Mutations in a minibinder against an anti-sigma factor antagonist

The binder covered a mixed surface on its target, an anti-sigma factor antagonist from Actinomycetota. Helices there presented leucines and threonines bordered by charged residues, and neighboring loops added a tyrosine, serines and more charges.

Target sequence: MSFTTKVHTDDGVVTIRLTGELDSRSAPSLNEIIVEATESTVRRLVLLAEDLTYMSSAGLRCLVFAHQKLGRGVDIVLVGATPEVAETIRLTGFDRSLVMQGATER

Starting binder, 88 residues: PDLTDEEIAEVYRRLFERLGKGDLFRRIVREYGHSSRRRLLNVLAIMLFAILLRRRAAGDDSEEYVEARRELRRLVEIEAENAERANQ

Folding the sequences together gives this model.
Amino acid sequence: MSFTTKVHTDDGVVTIRLTGELDSRSAPSLNEIIVEATESTVRRLVLLAEDLTYMSSAGLRCLVFAHQKLGRGVDIVLVGATPEVAETIRLTGFDRSLVMQGATER
Amino acid sequence: PDLTDEEIAEVYRRLFERLGKGDLFRRIVREYGHSSRRRLLNVLAIMLFAILLRRRAAGDDSEEYVEARRELRRLVEIEAENAERANQ
């Protein structure tokens, strides 16, 4: 399955909808999108992950780099991650660096 | 050259052993052995990535660290290629 994104920015909140698989082949494009979308001042990066079906270590590395780039003043929110994707993030402890919200609770 | 999932898992086993993490490898296989093969390999890659992050932060420049970094990148690329072919 291909990887696609949709980007929306409003009042310093960048929202990126992630669809498909985030792996070594797709992670570079997400990185470019994040870099471009966060060139201006950003208060919050929201990743909509309801349709994100897979995340490899390369995808996780992309999120780690985004966190390092944006710094402590920017919230990174992951919305609707599947149990498998959420577990992947928790295995490394990176869940402490972002806010995870479940799609099934909405 | 393409590697089978079994060959990939064996490369992970050797890398974990060289890093002194053989017990962790065995626990991962026991815990995720009933999951899909793709899930098992992904967890192995993720845990190796976490190990290497900690070693980099500690200033590790050892041969086993450098080898493991190179091999993790290679294995992750192979796994992505294999997954794409399975979906076609």

Binder helix 3 made most of the starting interface. Its V43, I46, M47, F49 and A50 covered a patch that included target L60, T88, L91 and T92, while its R38, R39 and N42 made polar contacts. All structures and binding changes described here came from computation, and none was checked by experiment.

The first candidate, E84A in binder helix 4, was predicted to improve binding. The glutamate had rested against target R25, which alanine only grazed. Removing an acid beside an arginine would not usually help, and the contacts did not explain the gain. This design became the running best.

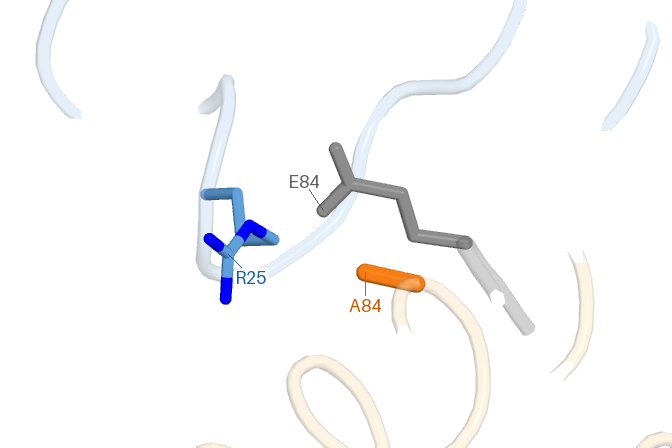
Binder E84A beside target R25, with the old side chain in gray, the new one in orange and target residues in blue. Here and below, any dashes link polar atoms that lie close in one sampled model; the text follows the consensus of the predictions, so the two can differ.

With N42V in helix 3, predicted binding was far weaker. The asparagine had lain against target Y54 and S56 and hydrogen-bonded to the backbone of target M55 and S57. Valine's side chain cannot make such bonds, which may be why the mutant could not be placed reliably on the target. N42 was retained.

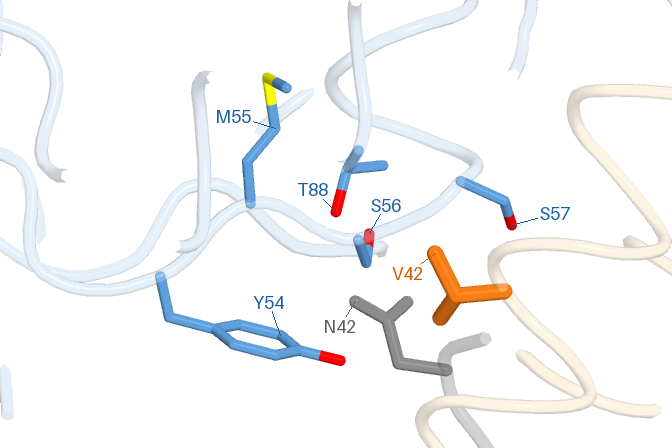
Binder N42V with target Y54, M55, S56, S57 and T88.

R70V in helix 4 left the modelled interaction about the same and was not kept. Neither side chain made a lasting contact with the target.

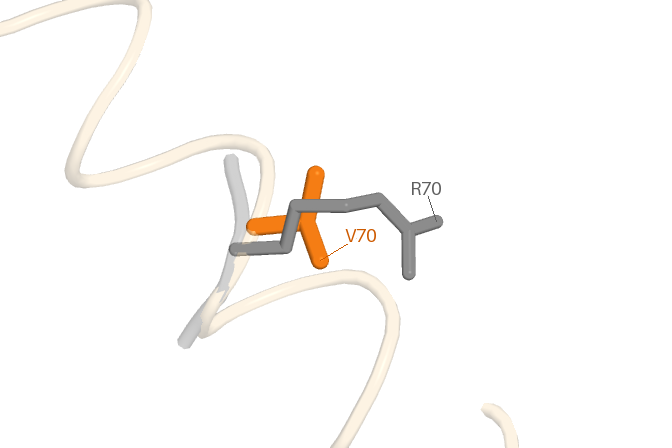
Binder R70V, with no target residue near enough to draw.

The helix 3 pair R38F/M47I was predicted to impair binding severely. Binder R38 had formed a salt bridge with target E21 and leaned on target Y54, while binder M47 had met target L91. The mutant had no dependable binding geometry and was dropped. Loss of the salt bridge was a plausible cause, though the two mutations were not separated.

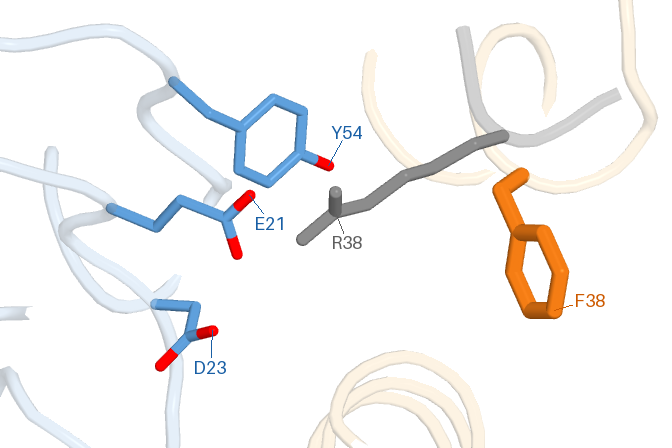
Binder R38F with target E21, D23 and Y54.

Predicted binding was essentially unchanged by F49Y in helix 3. Tyrosine preserved the ring's contacts with target L60 and R61 but lost the one with target V64. The hydroxyl brought no evident benefit, and phenylalanine stayed.

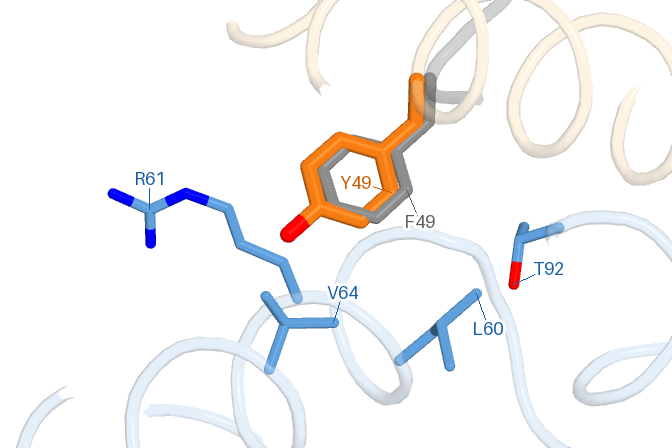
Binder F49Y with target L60, R61, V64 and T92.

The candidate carrying V76L in helix 4 was predicted to bind far more weakly and was set aside. Valine had only brushed target S24, S57 and A58, and with leucine no convincing complex emerged. A larger hydrophobic group may have been a poor match for this serine-lined spot.

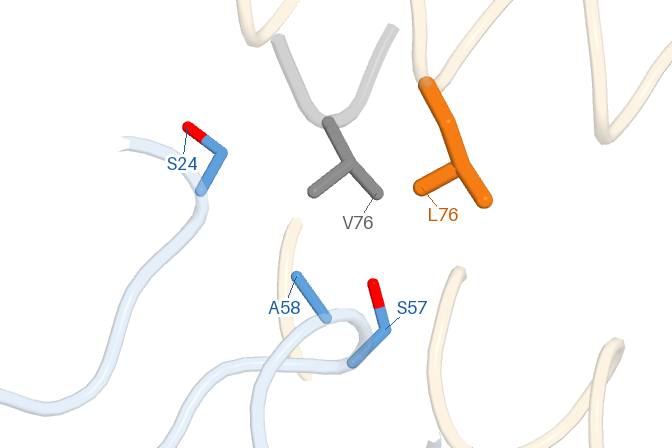
Binder V76L with target S24, S57 and A58.

R39Q in helix 3 was computed to be unfavorable. The arginine had touched target E84, formed a salt bridge with target E87 and hydrogen-bonded to target T88. Glutamine held none of these, probably for lack of charge and reach. Binder N42 gained a hydrogen bond to target Y54, but binder I46 lost contact with target L60. R39 was retained.

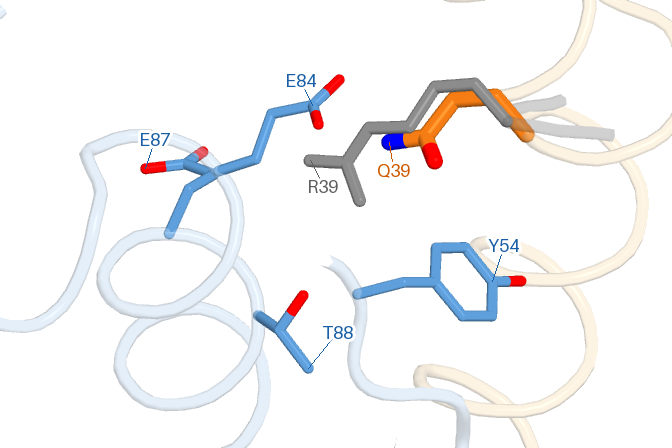
Binder R39Q with target Y54, E84, E87 and T88.

With V76E, the modelled interaction became far stronger. Where valine had made only glancing contact, glutamate settled against target S57 and A58, hydrogen-bonded to S57 and the A58 backbone, and formed a salt bridge with target R61. It also made a main-chain hydrogen bond to target S24. The carboxylate appeared to satisfy donors and a positive charge that a hydrocarbon side chain could not.

Elsewhere, binder N42 gained a hydrogen bond to target Y54, and binder L53 and R73 came against target V64 and R61, respectively. V76E joined E84A in the running best.

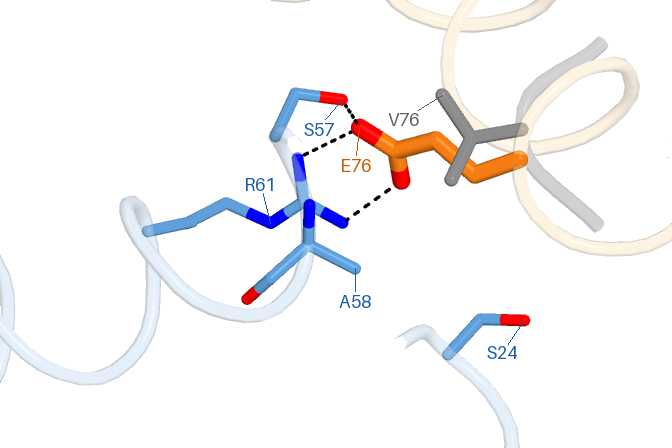
Binder V76E with target S24, S57, A58 and R61.

L53H/A80R made predicted binding much weaker and was discarded. In helix 3, histidine still met target V64, as leucine had. In helix 4, alanine had fitted against target D23 and R25, whereas arginine lost the D23 contact and set a positive charge beside R25. Repulsion, a more polar partner for the valine, or both could have been responsible.

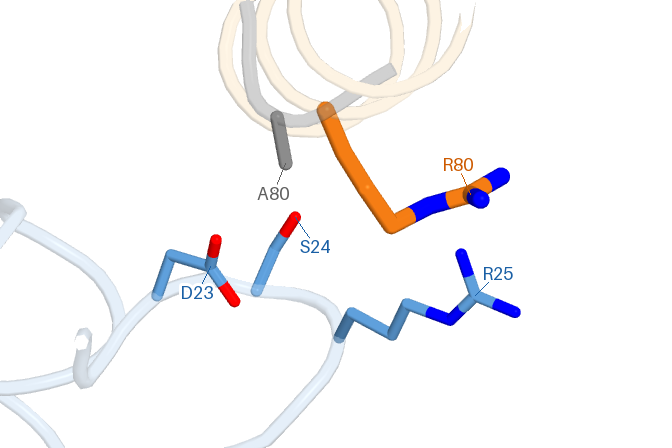
Binder A80R with target D23, S24 and R25.

A45G/I46V, in helix 3, was predicted to improve binding. Binder position 45 skimmed target S57 before and after. At position 46, valine kept isoleucine's contacts with target S57 and T88 and exchanged target L60 for T92. Binder E81 gained a salt bridge with target R25, while binder N42 lost its hydrogen bond to target Y54. Smaller side chains may have let the helix seat differently, but neither mutation could be credited alone. Both entered the running best.

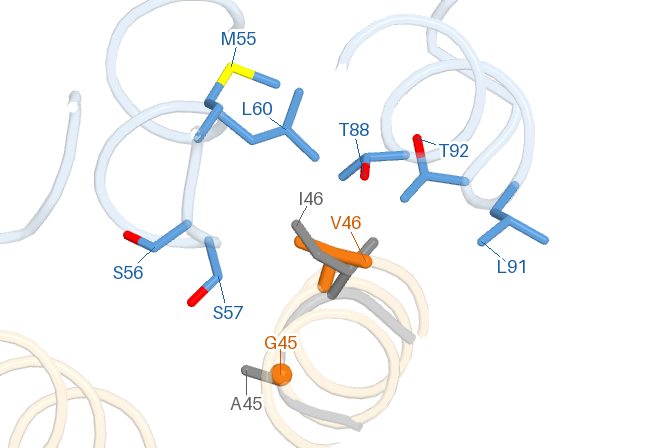
Binder A45G/I46V with target residues including S57, L60, T88 and T92.

A83F in helix 4 was computed to be neutral. Phenylalanine lay against target E21, which alanine had scarcely reached, but a nonpolar ring probably had little to offer an acidic residue. It was not carried forward.

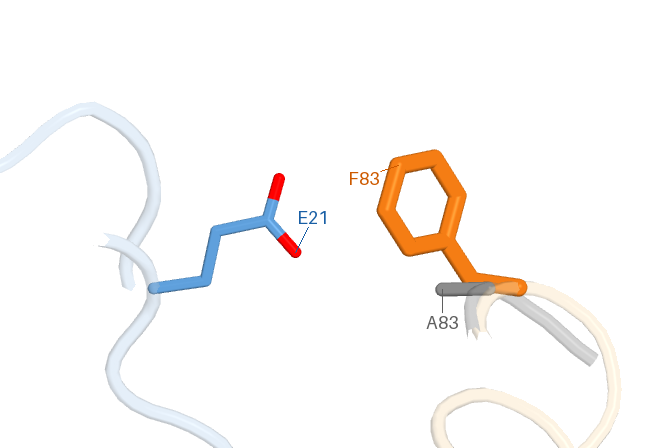
Binder A83F with target E21.

The modelled interaction got weaker with L72A in helix 4. Leucine had made only light contact with target S57 and R61, and alanine made none that persisted. Binder E76 also lost its bond to the target A58 backbone, and binder E81 its salt bridge to target R25. The leucine may have braced its interface neighbors, and it was retained.

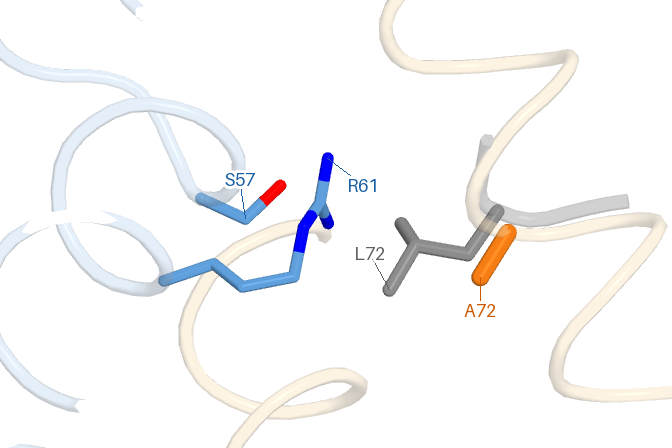
Binder L72A with target S57 and R61.

N42F/R73V was computed to be strongly unfavorable. Phenylalanine spread over target Y54, M55, S56 and T88 but gave up asparagine's hydrogen bond to the M55 backbone. Valine at binder position 73 removed a like charge near target R61, along with most of that contact. Binder Y32 and V43 lost their packing against target E87 and L91, and binder R39 its hydrogen bond to target T88. The result agreed with a need for asparagine at position 42, although R73V could have contributed. Neither was kept.

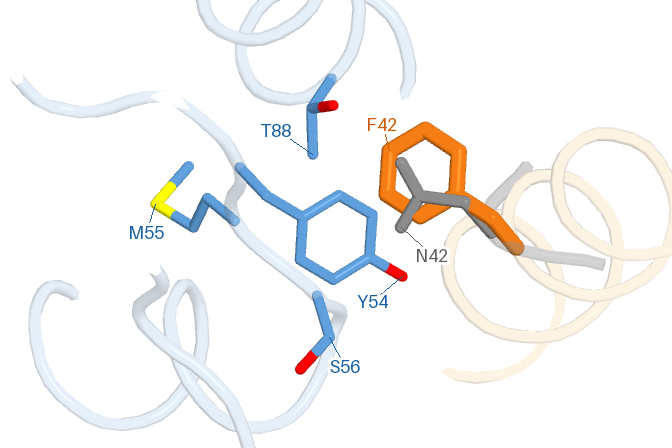
Binder N42F with target Y54, M55, S56 and T88.

F49L made no appreciable difference to predicted binding. Leucine kept the contacts with target S57, L60 and R61 but missed V64. Binder V46 and M47 picked up target L60 and T92, respectively, while binder E81 and A84 lost their interactions with target R25. An aromatic ring seemed dispensable here, but the running best stayed as it was.

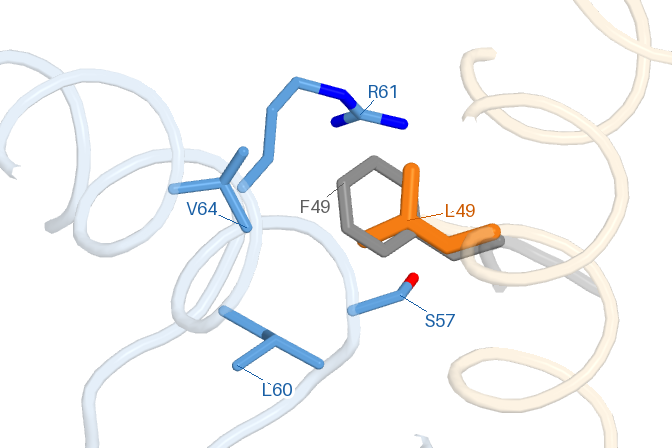
Binder F49L with target S57, L60, R61 and V64.

The helix 4 candidate Y65L/A84R was predicted to bind about as tightly as the running best and was not adopted. Binder position 65 had no stable target contact in either form. Arginine at position 84 lay against target R25, as alanine had, and the like charges carried no apparent net cost.

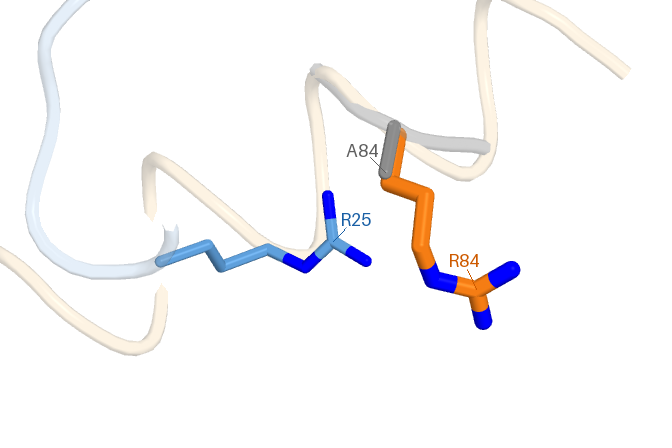
Binder A84R with target R25.

With M47I/R54H in helix 3, the modelled interaction held roughly level. Isoleucine loosened the contact with target L91, histidine lost arginine's faint touch on target T92, and binder E81 lost its salt bridge to target R25. This tolerance pointed to R38F as the likelier source of harm in R38F/M47I, though the backgrounds differed. The pair was left out.

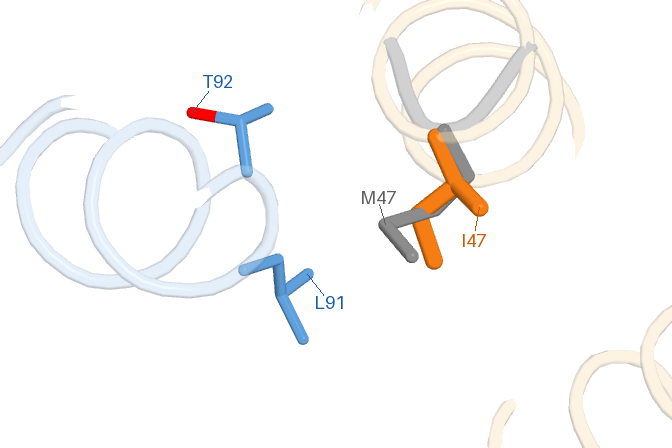
Binder M47I with target L91 and T92.

Y12Q/E76V was predicted to impair binding greatly. Binder Y12, in helix 1, had no regular target contact, whereas binder E76 had engaged target S24, S57, A58 and R61. The mutant gave no trustworthy complex and was rejected. Given the effect of V76E alone, losing the glutamate was the likely cause, although Y12Q might also have disturbed the fold.

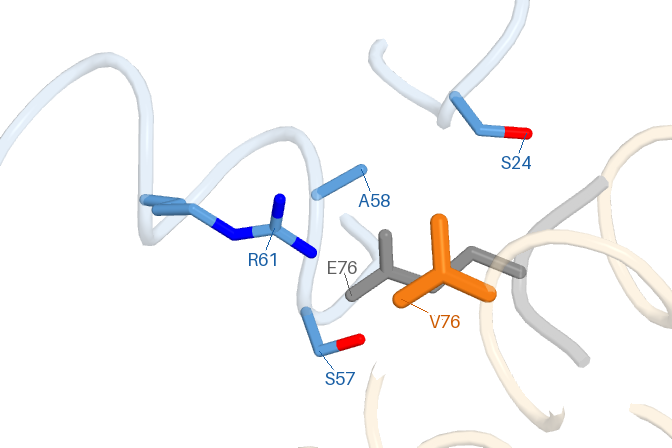
Binder E76V with target S24, S57, A58 and R61.

A84L left predicted binding about where it was. Leucine rested on target R25 just as alanine had, with no evident return for its size, and alanine stayed.

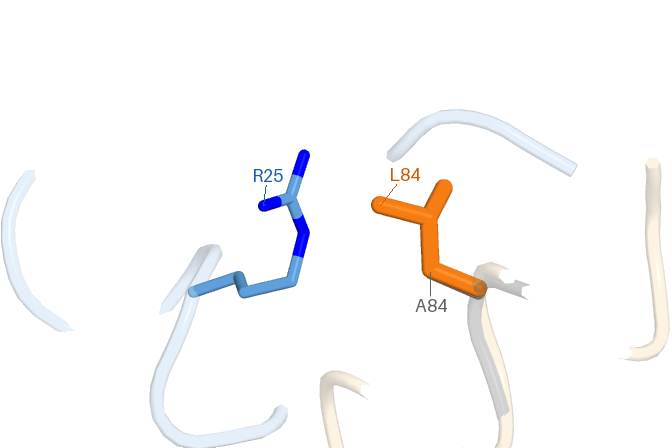
Binder A84L with target R25.

The best design overall carried A45G/I46V/V76E/E84A. It was predicted to bind far more tightly than the start, and its interface was modelled with confidence.

Final binder sequence: PDLTDEEIAEVYRRLFERLGKGDLFRRIVREYGHSSRRRLLNVLGVMLFAILLRRRAAGDDSEEYVEARRELRRLEEIEAENAARANQ

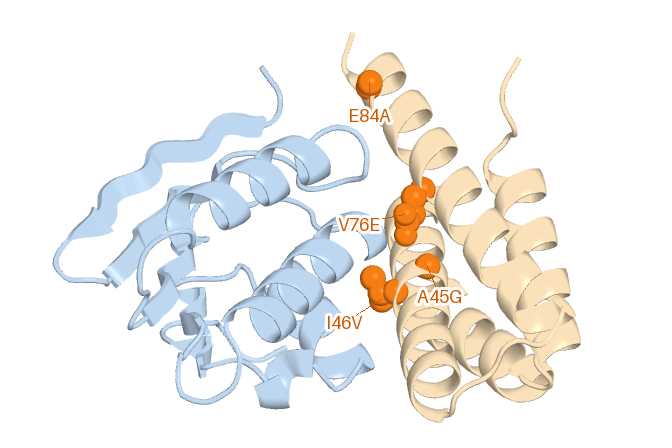
The whole final complex, with the target in pale blue, the binder in pale orange and the side chains that differ from the start as orange spheres.

Against this target, the predictions favored well-placed polar side chains around a compact hydrophobic patch. The best-supported choices in the binder were glutamate at 76, facing target S57, A58 and R61; asparagine at 42, bonding to the target M55 backbone; and arginine at 39, reaching target E87 and T88. Arginine at binder position 38, paired with target E21, probably mattered too.

Binder V43, V46, M47, F49, A50 and L53 supplied nonpolar cover for the target's helices. Glycine at 45 and valine at 46 were favored as a pair, position 49 accepted phenylalanine, tyrosine or leucine, and leucine was preferred to alanine at 72. Near target R25, binder position 84 did better with alanine than glutamate and also tolerated leucine or arginine.

The predictions argued against hydrophobic residues at binder positions 42 and 76, against trading R39 for glutamine, and against combining histidine at 53 with arginine at 80. Extra bulk at binder positions 83 and 84 brought no predicted gain.